Edits to a minibinder against a DUF1499 domain-containing protein

The target is a DUF1499 domain-containing protein from Halobacillus.

Target sequence: MAKEWLGVRNGELAPCPNSPNCISTQAQRPPQKMESLPFFHDKDGAKNVILNIIGAEKGTEIQSQHEDYLHVVFTSKFLKFKDDVEFYFDQLEERVHFRSASRVGCIDFGVNRKRMERISKEYLDQMKGASS

Starting binder sequence: DEEDEEEIEEAADELDFDKDLKNAFLFGVKSVDEFFRKLVEQANLQKDEKLHKKGINIIRLLAKKKGLYDVFMKEYEKVKAAKAAQ

Folding the sequences together gives this model.
């Protein structure tokens, strides 16, 4: 399949292809969809928490970073495949949107969903600690 | 190599074969045979010989644990034969 774009266009990350190896908060199909994350305080706070989480993860490399956007490449532990993980910090909705997708192949053994579930949990845990 | 076998076992244990197969069916894969074929084809995208071998060994171990080793071997040989004919 043709590779989707990277980045944000008209408030949206690229759609997921017809493949199980893509997870997005903006996907329409349930097997590909995850919930976006709230801003507990503001965009900068949300972005800083995400950057902190990424910085503690192994096998990550920040590819680009803008005011509303973060692109990180994850290298898998065992087979060294690369996944593109993108975050869009939507100021209007006050939500963190994300997309996690493998660069090659069509089967990811749930790695993209597991990754984003782990990051989402850590984000929410840190934001709860900061709120209390 | 003992470290390679331990790593392959660890990787296979972290994978949820049944969930991944179910997901593959949702996206158009029609059989367990096709699922294994796609896994082998995906492993063959790896350029690094050591990582390629590791990937195939992980798939083989998953198949063995599920009682599907013969299905894996059949599809592995089919993919290998098709690649040789290119």
């Amino acid at each position: 399949m043709a590779k989707e774009w990277l980045g944000v266009r008209n408030g949206e990350l690229a759609p997921c292809p017809n493949s199980p190896n893509c997870i997005s908060t903006q996907a329409q199909r349930p097997p590909q969809k995850m919930e976006s994350l709230p801003f507990f305080h503001d965009k900068d706070g949300a972005k800083n928490v995400i950057l902190n989480i990424i910085g503690a993860e192994k096998g990550t490399e920040i590819q680009s970073q803008h005011e509303d956007y973060l692109h990180v490449v994850f290298t898998s532990k065992f087979l060294k495949f690369k996944d593109d993980v993108e975050f869009y910090f939507d100021q209007l909705e006050e939500r963190v949107h994300f997309r996690s997708a493998s660069r090659v192949g069509c089967i990811d053994f749930g790695v993209n969903r597991k990754r984003m579930e782990r990051i989402s949990k850590e984000y929410l845990d840190q934001m709860k600690g900061a709120s209390s | 190599d003992e470290e390679d076998e331990e790593e392959i076992e660890e990787a296979a244990d972290e994978l949820d074969f049944d969930k991944d197969l179910k997901n593959a069916f949702l996206f158009g894969v029609k059989s367990v045979d096709e699922f294994f074929r796609k896994l082998v084809e995906q492993a063959n995208l790896q350029k690094d010989e050591k990582l390629h071998k590791k990937g195939i060994n992980i798939i083989r171990l998953l198949a063995k644990k599920k009682g599907l080793y013969d299905v894996f071997m059949k599809e592995y040989e089919k993919v290998k034969a098709a690649k040789a004919a290119q």

All structures and binding outcomes here are computed predictions, and none has been measured experimentally.

The first candidate, F27->Q in binder helix 2, scores below the starting design. The phenylalanine rests against target N18, S19, P20, R29, P31 and Q32. Glutamine keeps only P20 of these, touches target I107 and hydrogen-bonds to D108, and the binder shifts, with helix 1 leaving target F78. The new bonds apparently do not replace a broad ring lying against a proline-containing surface.

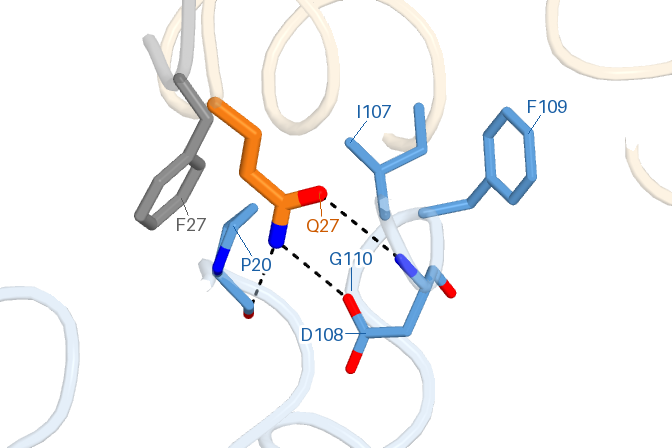
F27->Q is shown near target P20, I107, D108 and F109, with the old binder laid onto the new pose, the old side chain gray, the new one orange and target residues blue. These views use one predicted model apiece and draw its polar contacts as dashes; only those that persist from model to model count as bonds in the text.

E10->Q, in helix 1, leaves predicted binding about the same. The glutamate only grazes target K77 and F78, while glutamine settles against F78. Neither the charge nor the added contact seems to matter much, and the starting design remains the current lead.

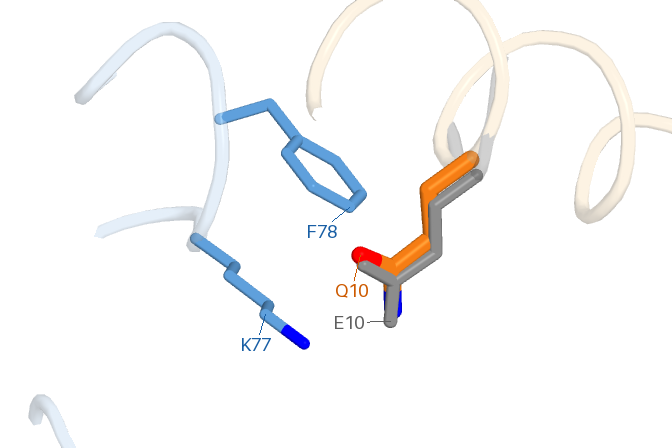
E10->Q is shown beside target K77 and F78.

D13->E/D20->G/Q46->K scores level with the current lead and is not kept. Binder position 13 makes no lasting contact in either form. Glycine at 20 removes a negative charge near target D108, but gives up a hydrogen bond to the G110 backbone and most contact with F109. In the binder loop, K46 retains the glutamine's bond to the target L79 backbone and adds one to that of K80. These effects may cancel, or each may be small.

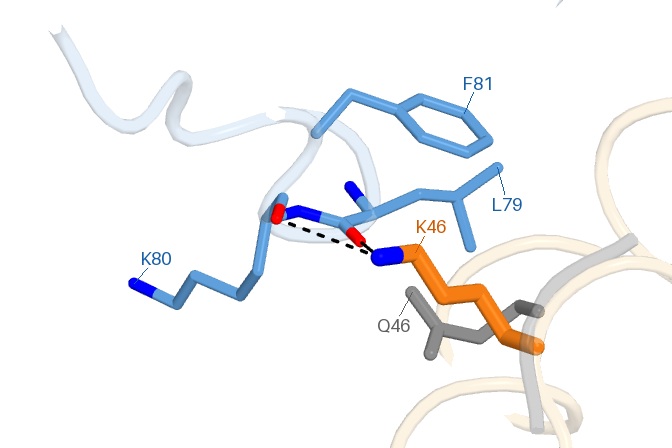
Q46->K is shown with target L79, K80 and F81.

L51->I, in helix 4, brings a predicted gain and becomes the current lead. Leucine touches target K80, whereas the beta-branched isoleucine also reaches L79. Binder A43 now meets L79 and I59 meets F78, although A11 and E14 leave F78. Closer nonpolar packing around this target loop may explain the gain.

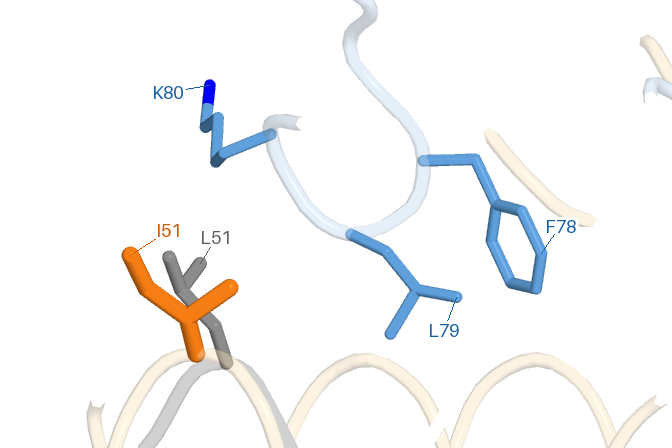
L51->I is shown with target F78, L79 and K80.

Predicted binding is far weaker with L15->F/F27->Y/L45->G. Beforehand, binder L15 lies against target F109, F27 covers the surface around P20 and P31, and L45 in helix 3 touches V104. The candidate cannot be placed reliably on the target, so its contacts are unknown. Crowding from the larger side chains or a helix loosened by glycine could each contribute.

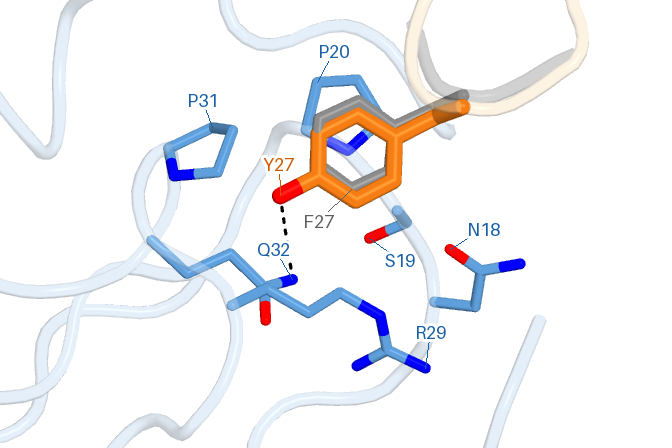
F27->Y is shown with target N18, S19, P20, R29, P31 and Q32.

A11->V/F25->Q scores above the current lead and replaces it. In helix 1, alanine has no lasting contact by this stage, while the larger valine reaches target K77, and binder E7 gains a salt bridge to target K80. Position 25, in helix 2, stays off the target with either residue. The valine offers the more direct explanation, but the edits are not tested separately.

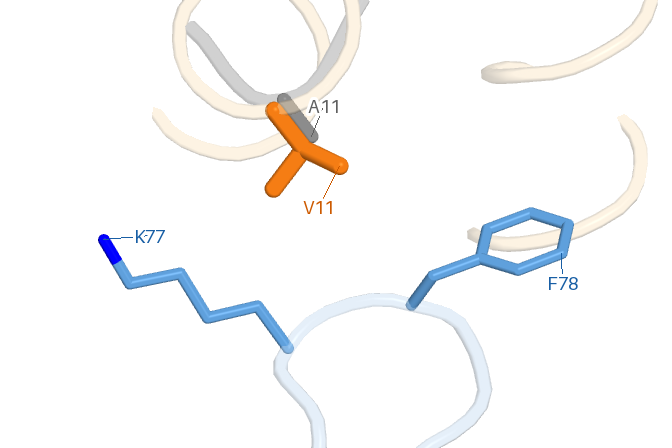
A11->V is shown beside target K77 and F78.

A12->V/K19->F/N23->Q produces a large predicted loss. Binder positions 12 and 19 have no lasting target contact before or after, and Q23 lacks even the asparagine's light touch on target P20 and P31. Binder L26 loses its backbone hydrogen bond to target R29, which may signal a displaced helix 2. The contacts do little to explain so large a drop.

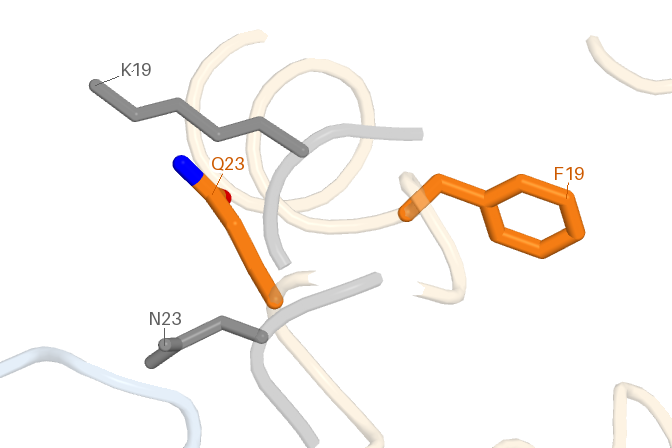
N23->Q and K19->F are shown with the old binder laid onto the new pose and no target residue close enough to draw.

With E2->D, predicted binding is essentially unchanged. Neither side chain engages the target from this position at the start of helix 1, and the negative charge is preserved.

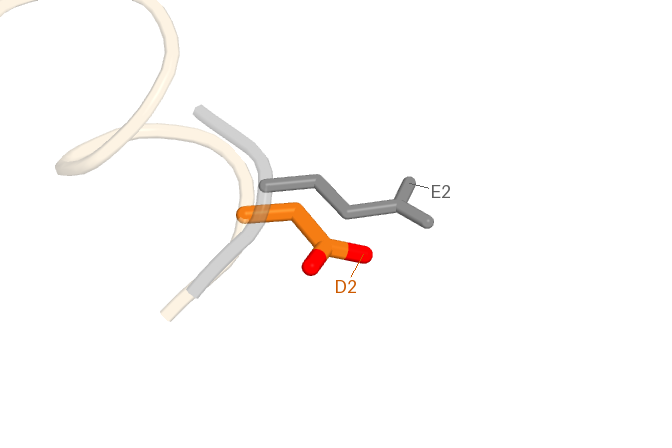
E2->D is shown with no target residue close enough to draw.

E5->D also scores level with the current lead. It shortens another acidic side chain in helix 1 that stays clear of the target. Neither aspartate edit is carried forward.

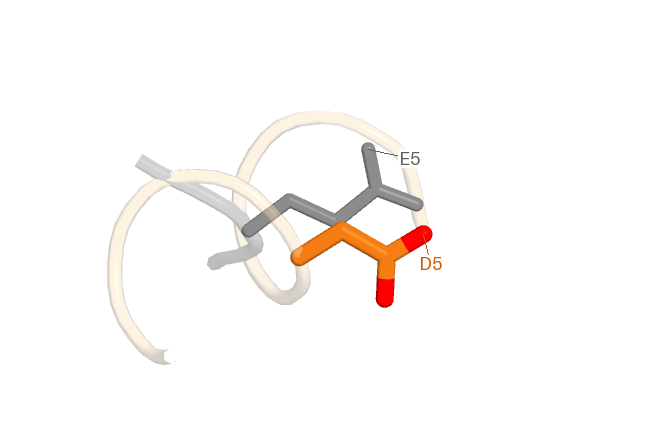
E5->D is shown without target residues, as none lies near enough.

F27->M/F35->Y/I58->V scores below the current lead. Each replacement keeps its target partners: M27 the surface around P20 and P31, Y35 in helix 3 both I107 and F109, and V58 in helix 4 the F78 ring. Binder E7 loses its salt bridge to target K80. A flexible methionine, an added hydroxyl or a smaller valine might fit less well, but the contacts identify no single cause.

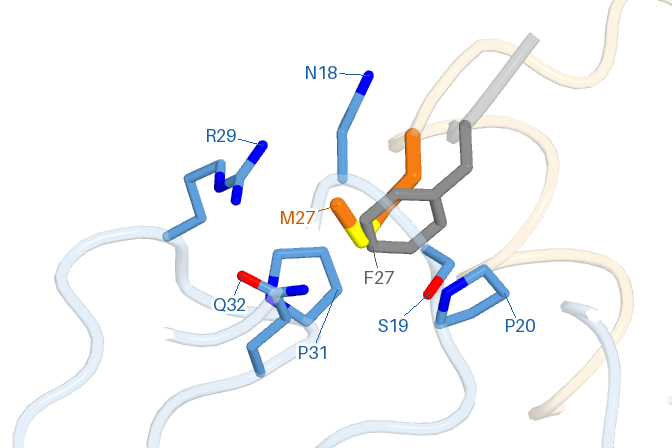
F27->M is shown against target N18, S19, P20, R29, P31 and Q32.

Predicted binding is weaker for L26->F/Q42->F. In helix 2, F26 touches target R29 and P31 but lacks the backbone hydrogen bond that L26 makes to R29. In helix 3, Q42 hydrogen-bonds to the backbone of target C106 and I107. Phenylalanine cannot do this and instead lies against target F78, L79, F81, V104 and G105. The wider nonpolar contact apparently fails to offset the bonds lost at the two positions.

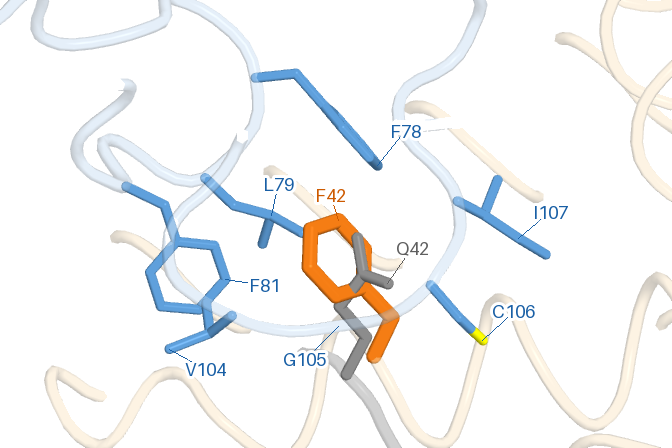
Q42->F is shown with target F78, L79, F81 and the V104 to I107 stretch.

I8->D/D20->G/N23->Q gives a predicted gain and becomes the current lead. Position 8 stays off the target. Glycine at 20 again removes the charge near target D108 and the bond to G110. This time Q23, longer than the asparagine, rests on target P20 and hydrogen-bonds to D108 and to the backbone of P20, F109 and G110. Binder V11 and L15 also meet target F78. Since G20 and Q23 each appeared earlier without a gain, they may work together, with glycine making room for the glutamine, although no candidate isolates the pair.

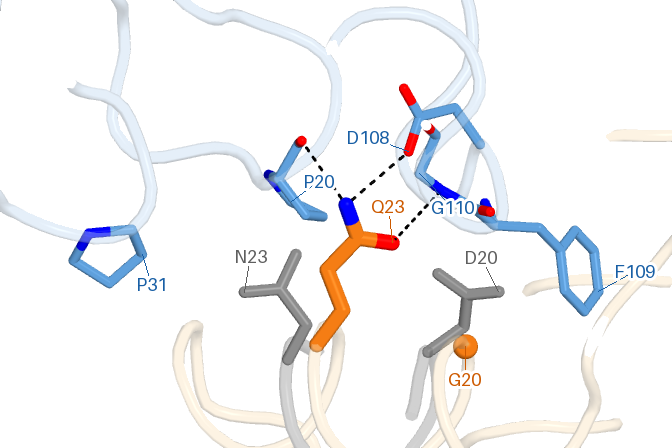
N23->Q and D20->G are shown with target P20, P31, D108, F109 and G110.

The reversion I51->L makes no clear difference to predicted binding. Leucine keeps the contact with target K80 and drops that with L79. The earlier advantage of isoleucine therefore seems to depend on the surrounding design, and I51 stays in the current lead.

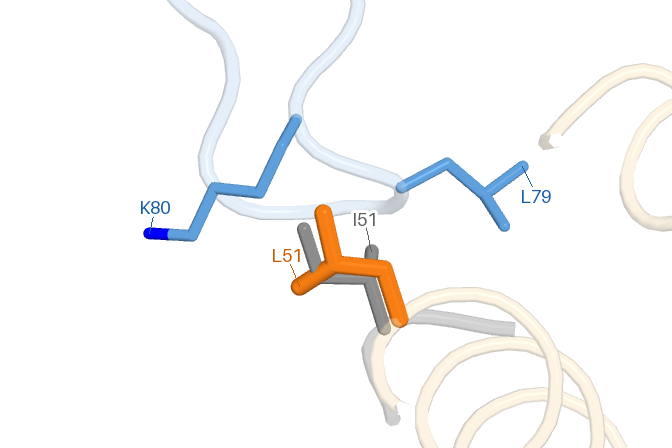
I51->L is shown beside target L79 and K80.

F27->Y/Q42->S scores far below the current lead. Tyrosine holds target N18, S19 and P20 but loses R29, P31 and Q32, and binder L26 also leaves P31. Serine, apparently too short, makes none of the glutamine's bonds to the target C106 and I107 backbone. Two separate parts of the interface thus lose contacts at once.

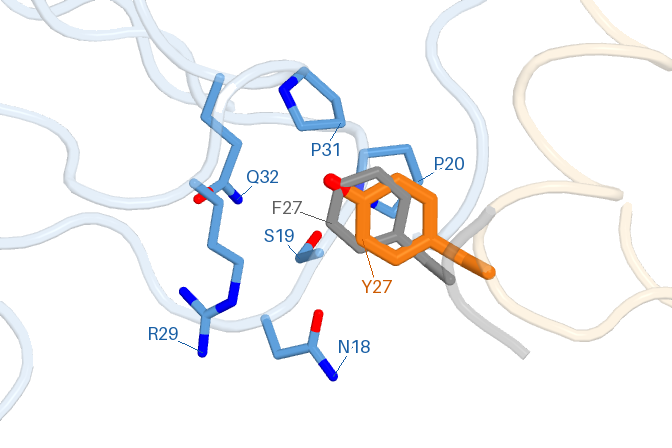
F27->Y is shown near target N18, S19, P20, R29, P31 and Q32.

A large predicted loss follows L26->W/G55->V. Tryptophan keeps target P31 but loses the backbone bond to R29. In helix 4, G55 only brushes target F78 and L79, whereas valine presses against L79, and binder A43 and I51 both lose that residue. The valine may act as a wedge where glycine allows close approach, though the tryptophan could share responsibility.

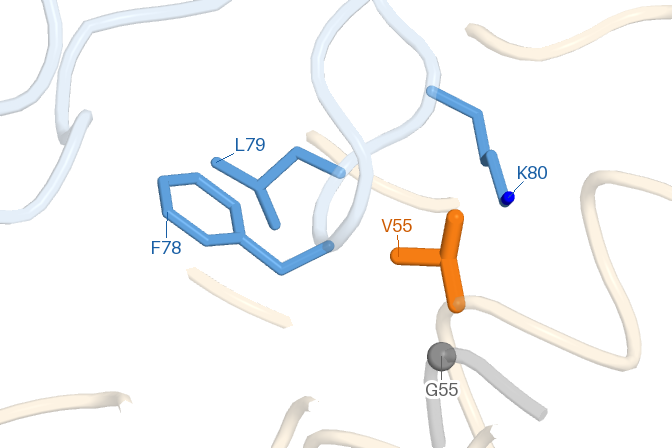
G55->V is shown with target F78, L79 and K80.

Q42->W alone makes predicted binding much weaker. The indole lies against target L79, F81, V104 and G105, but the contact with I107 and the hydrogen bonds to the C106 and I107 backbone disappear. This single edit suggests that the target loop's backbone needs a well-placed polar partner more than added bulk.

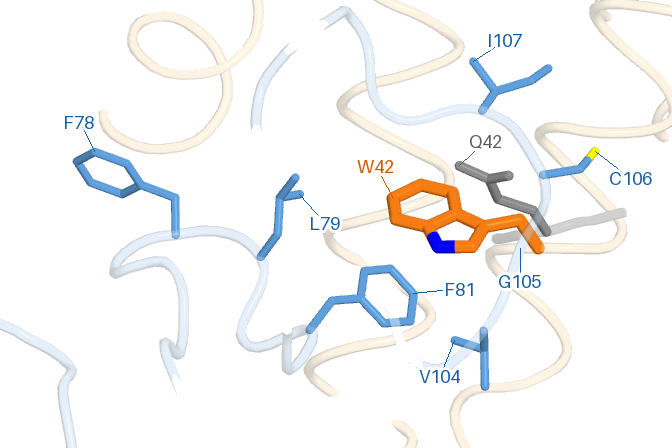
Q42->W is shown with target F78, L79, F81 and the V104 to I107 stretch.

E14->Q/L39->I/Q46->L falls below the current lead. Neutral Q14 in helix 1 gives up the salt bridge to target K77. In helix 3, I39 keeps target I107 and F109 and adds F78. L46 touches target L79 and F81 but cannot make the glutamine's bond to the L79 backbone. The lost polar interactions are a plausible cause, though their shares are unknown.

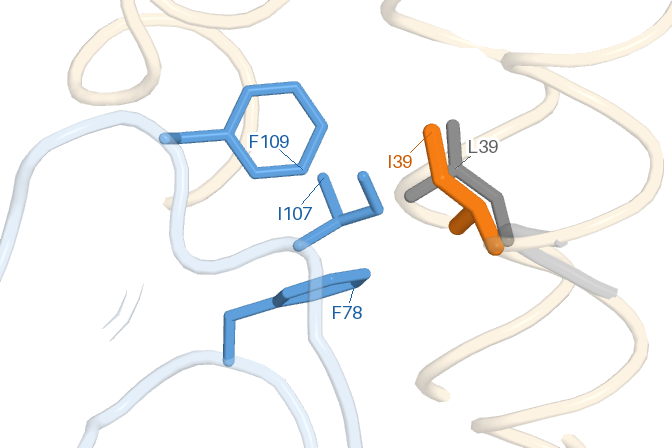
L39->I is shown with target F78, I107 and F109.

M73->E, in helix 5, has no appreciable effect on predicted binding and is not kept. Neither residue engages the target, and a new contact between binder Q42 and target F81 brings no evident benefit.

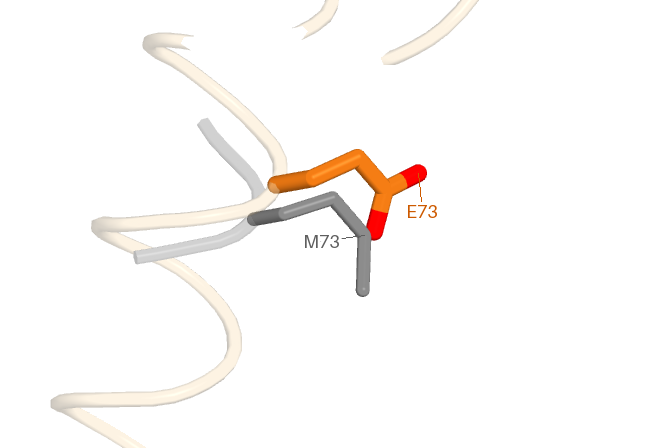
M73->E is shown with no target residue in drawing range.

Q42->S/I51->L results in a predicted loss. Serine again loses the bonds to the target C106 and I107 backbone, and leucine loses target L79. Because I51->L alone is neutral in this design, the serine is the likely cause. The larger drop with F27->Y/Q42->S then suggests that tyrosine carries a cost of its own.

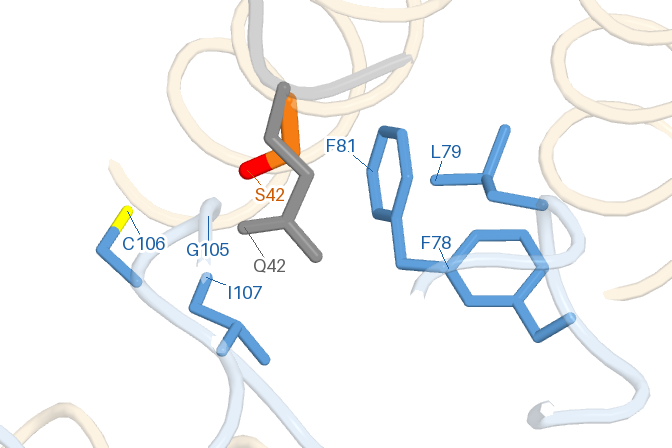
Q42->S is shown with target F78, L79, F81, G105, C106 and I107.

The best design overall carries I8->D/A11->V/D20->G/N23->Q/F25->Q/L51->I. It scores far above the starting design, and its interface is predicted with confidence.

Final binder sequence: DEEDEEEDEEVADELDFDKGLKQAQLFGVKSVDEFFRKLVEQANLQKDEKIHKKGINIIRLLAKKKGLYDVFMKEYEKVKAAKAAQ

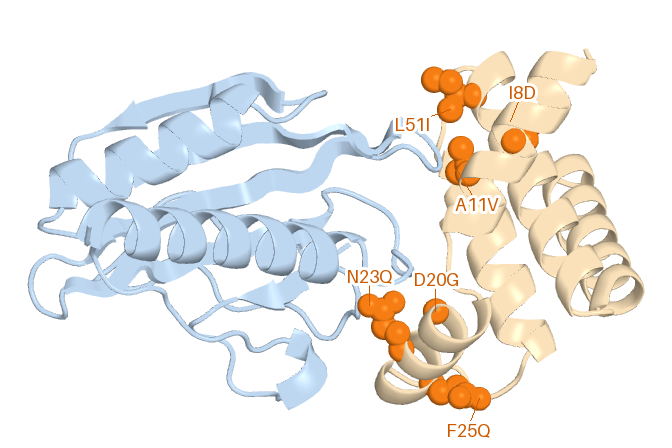
The final complex is shown with the target pale blue, the binder pale orange and side chains that differ from the start as orange spheres.

The predictions favor a binder that covers the target's exposed hydrophobic loop residues. Binder V11, L15, I58 and I59 surround target F78, while A43 and I51 meet L79, and L15, A24, F35, L39 and L62 together cover I107 and F109. Phenylalanine is the preferred residue tried at binder position 27, against target P20 and P31, with L26 beside it bonding through its backbone to R29.

They also favor polar side chains long enough to reach the target backbone: Q42 for C106 and I107, and Q23, accompanied by G20, for P20, F109 and G110. The bond from binder Q46 to target L79 and the salt bridge from E14 to K77 appear worth keeping. Aromatic residues or serine at binder position 42 and replacements for F27 are disfavored, as is added bulk at 26 or 55, on evidence from combined edits only. Single edits away from the interface, at 2, 5 and 73, leave predicted binding about where it was.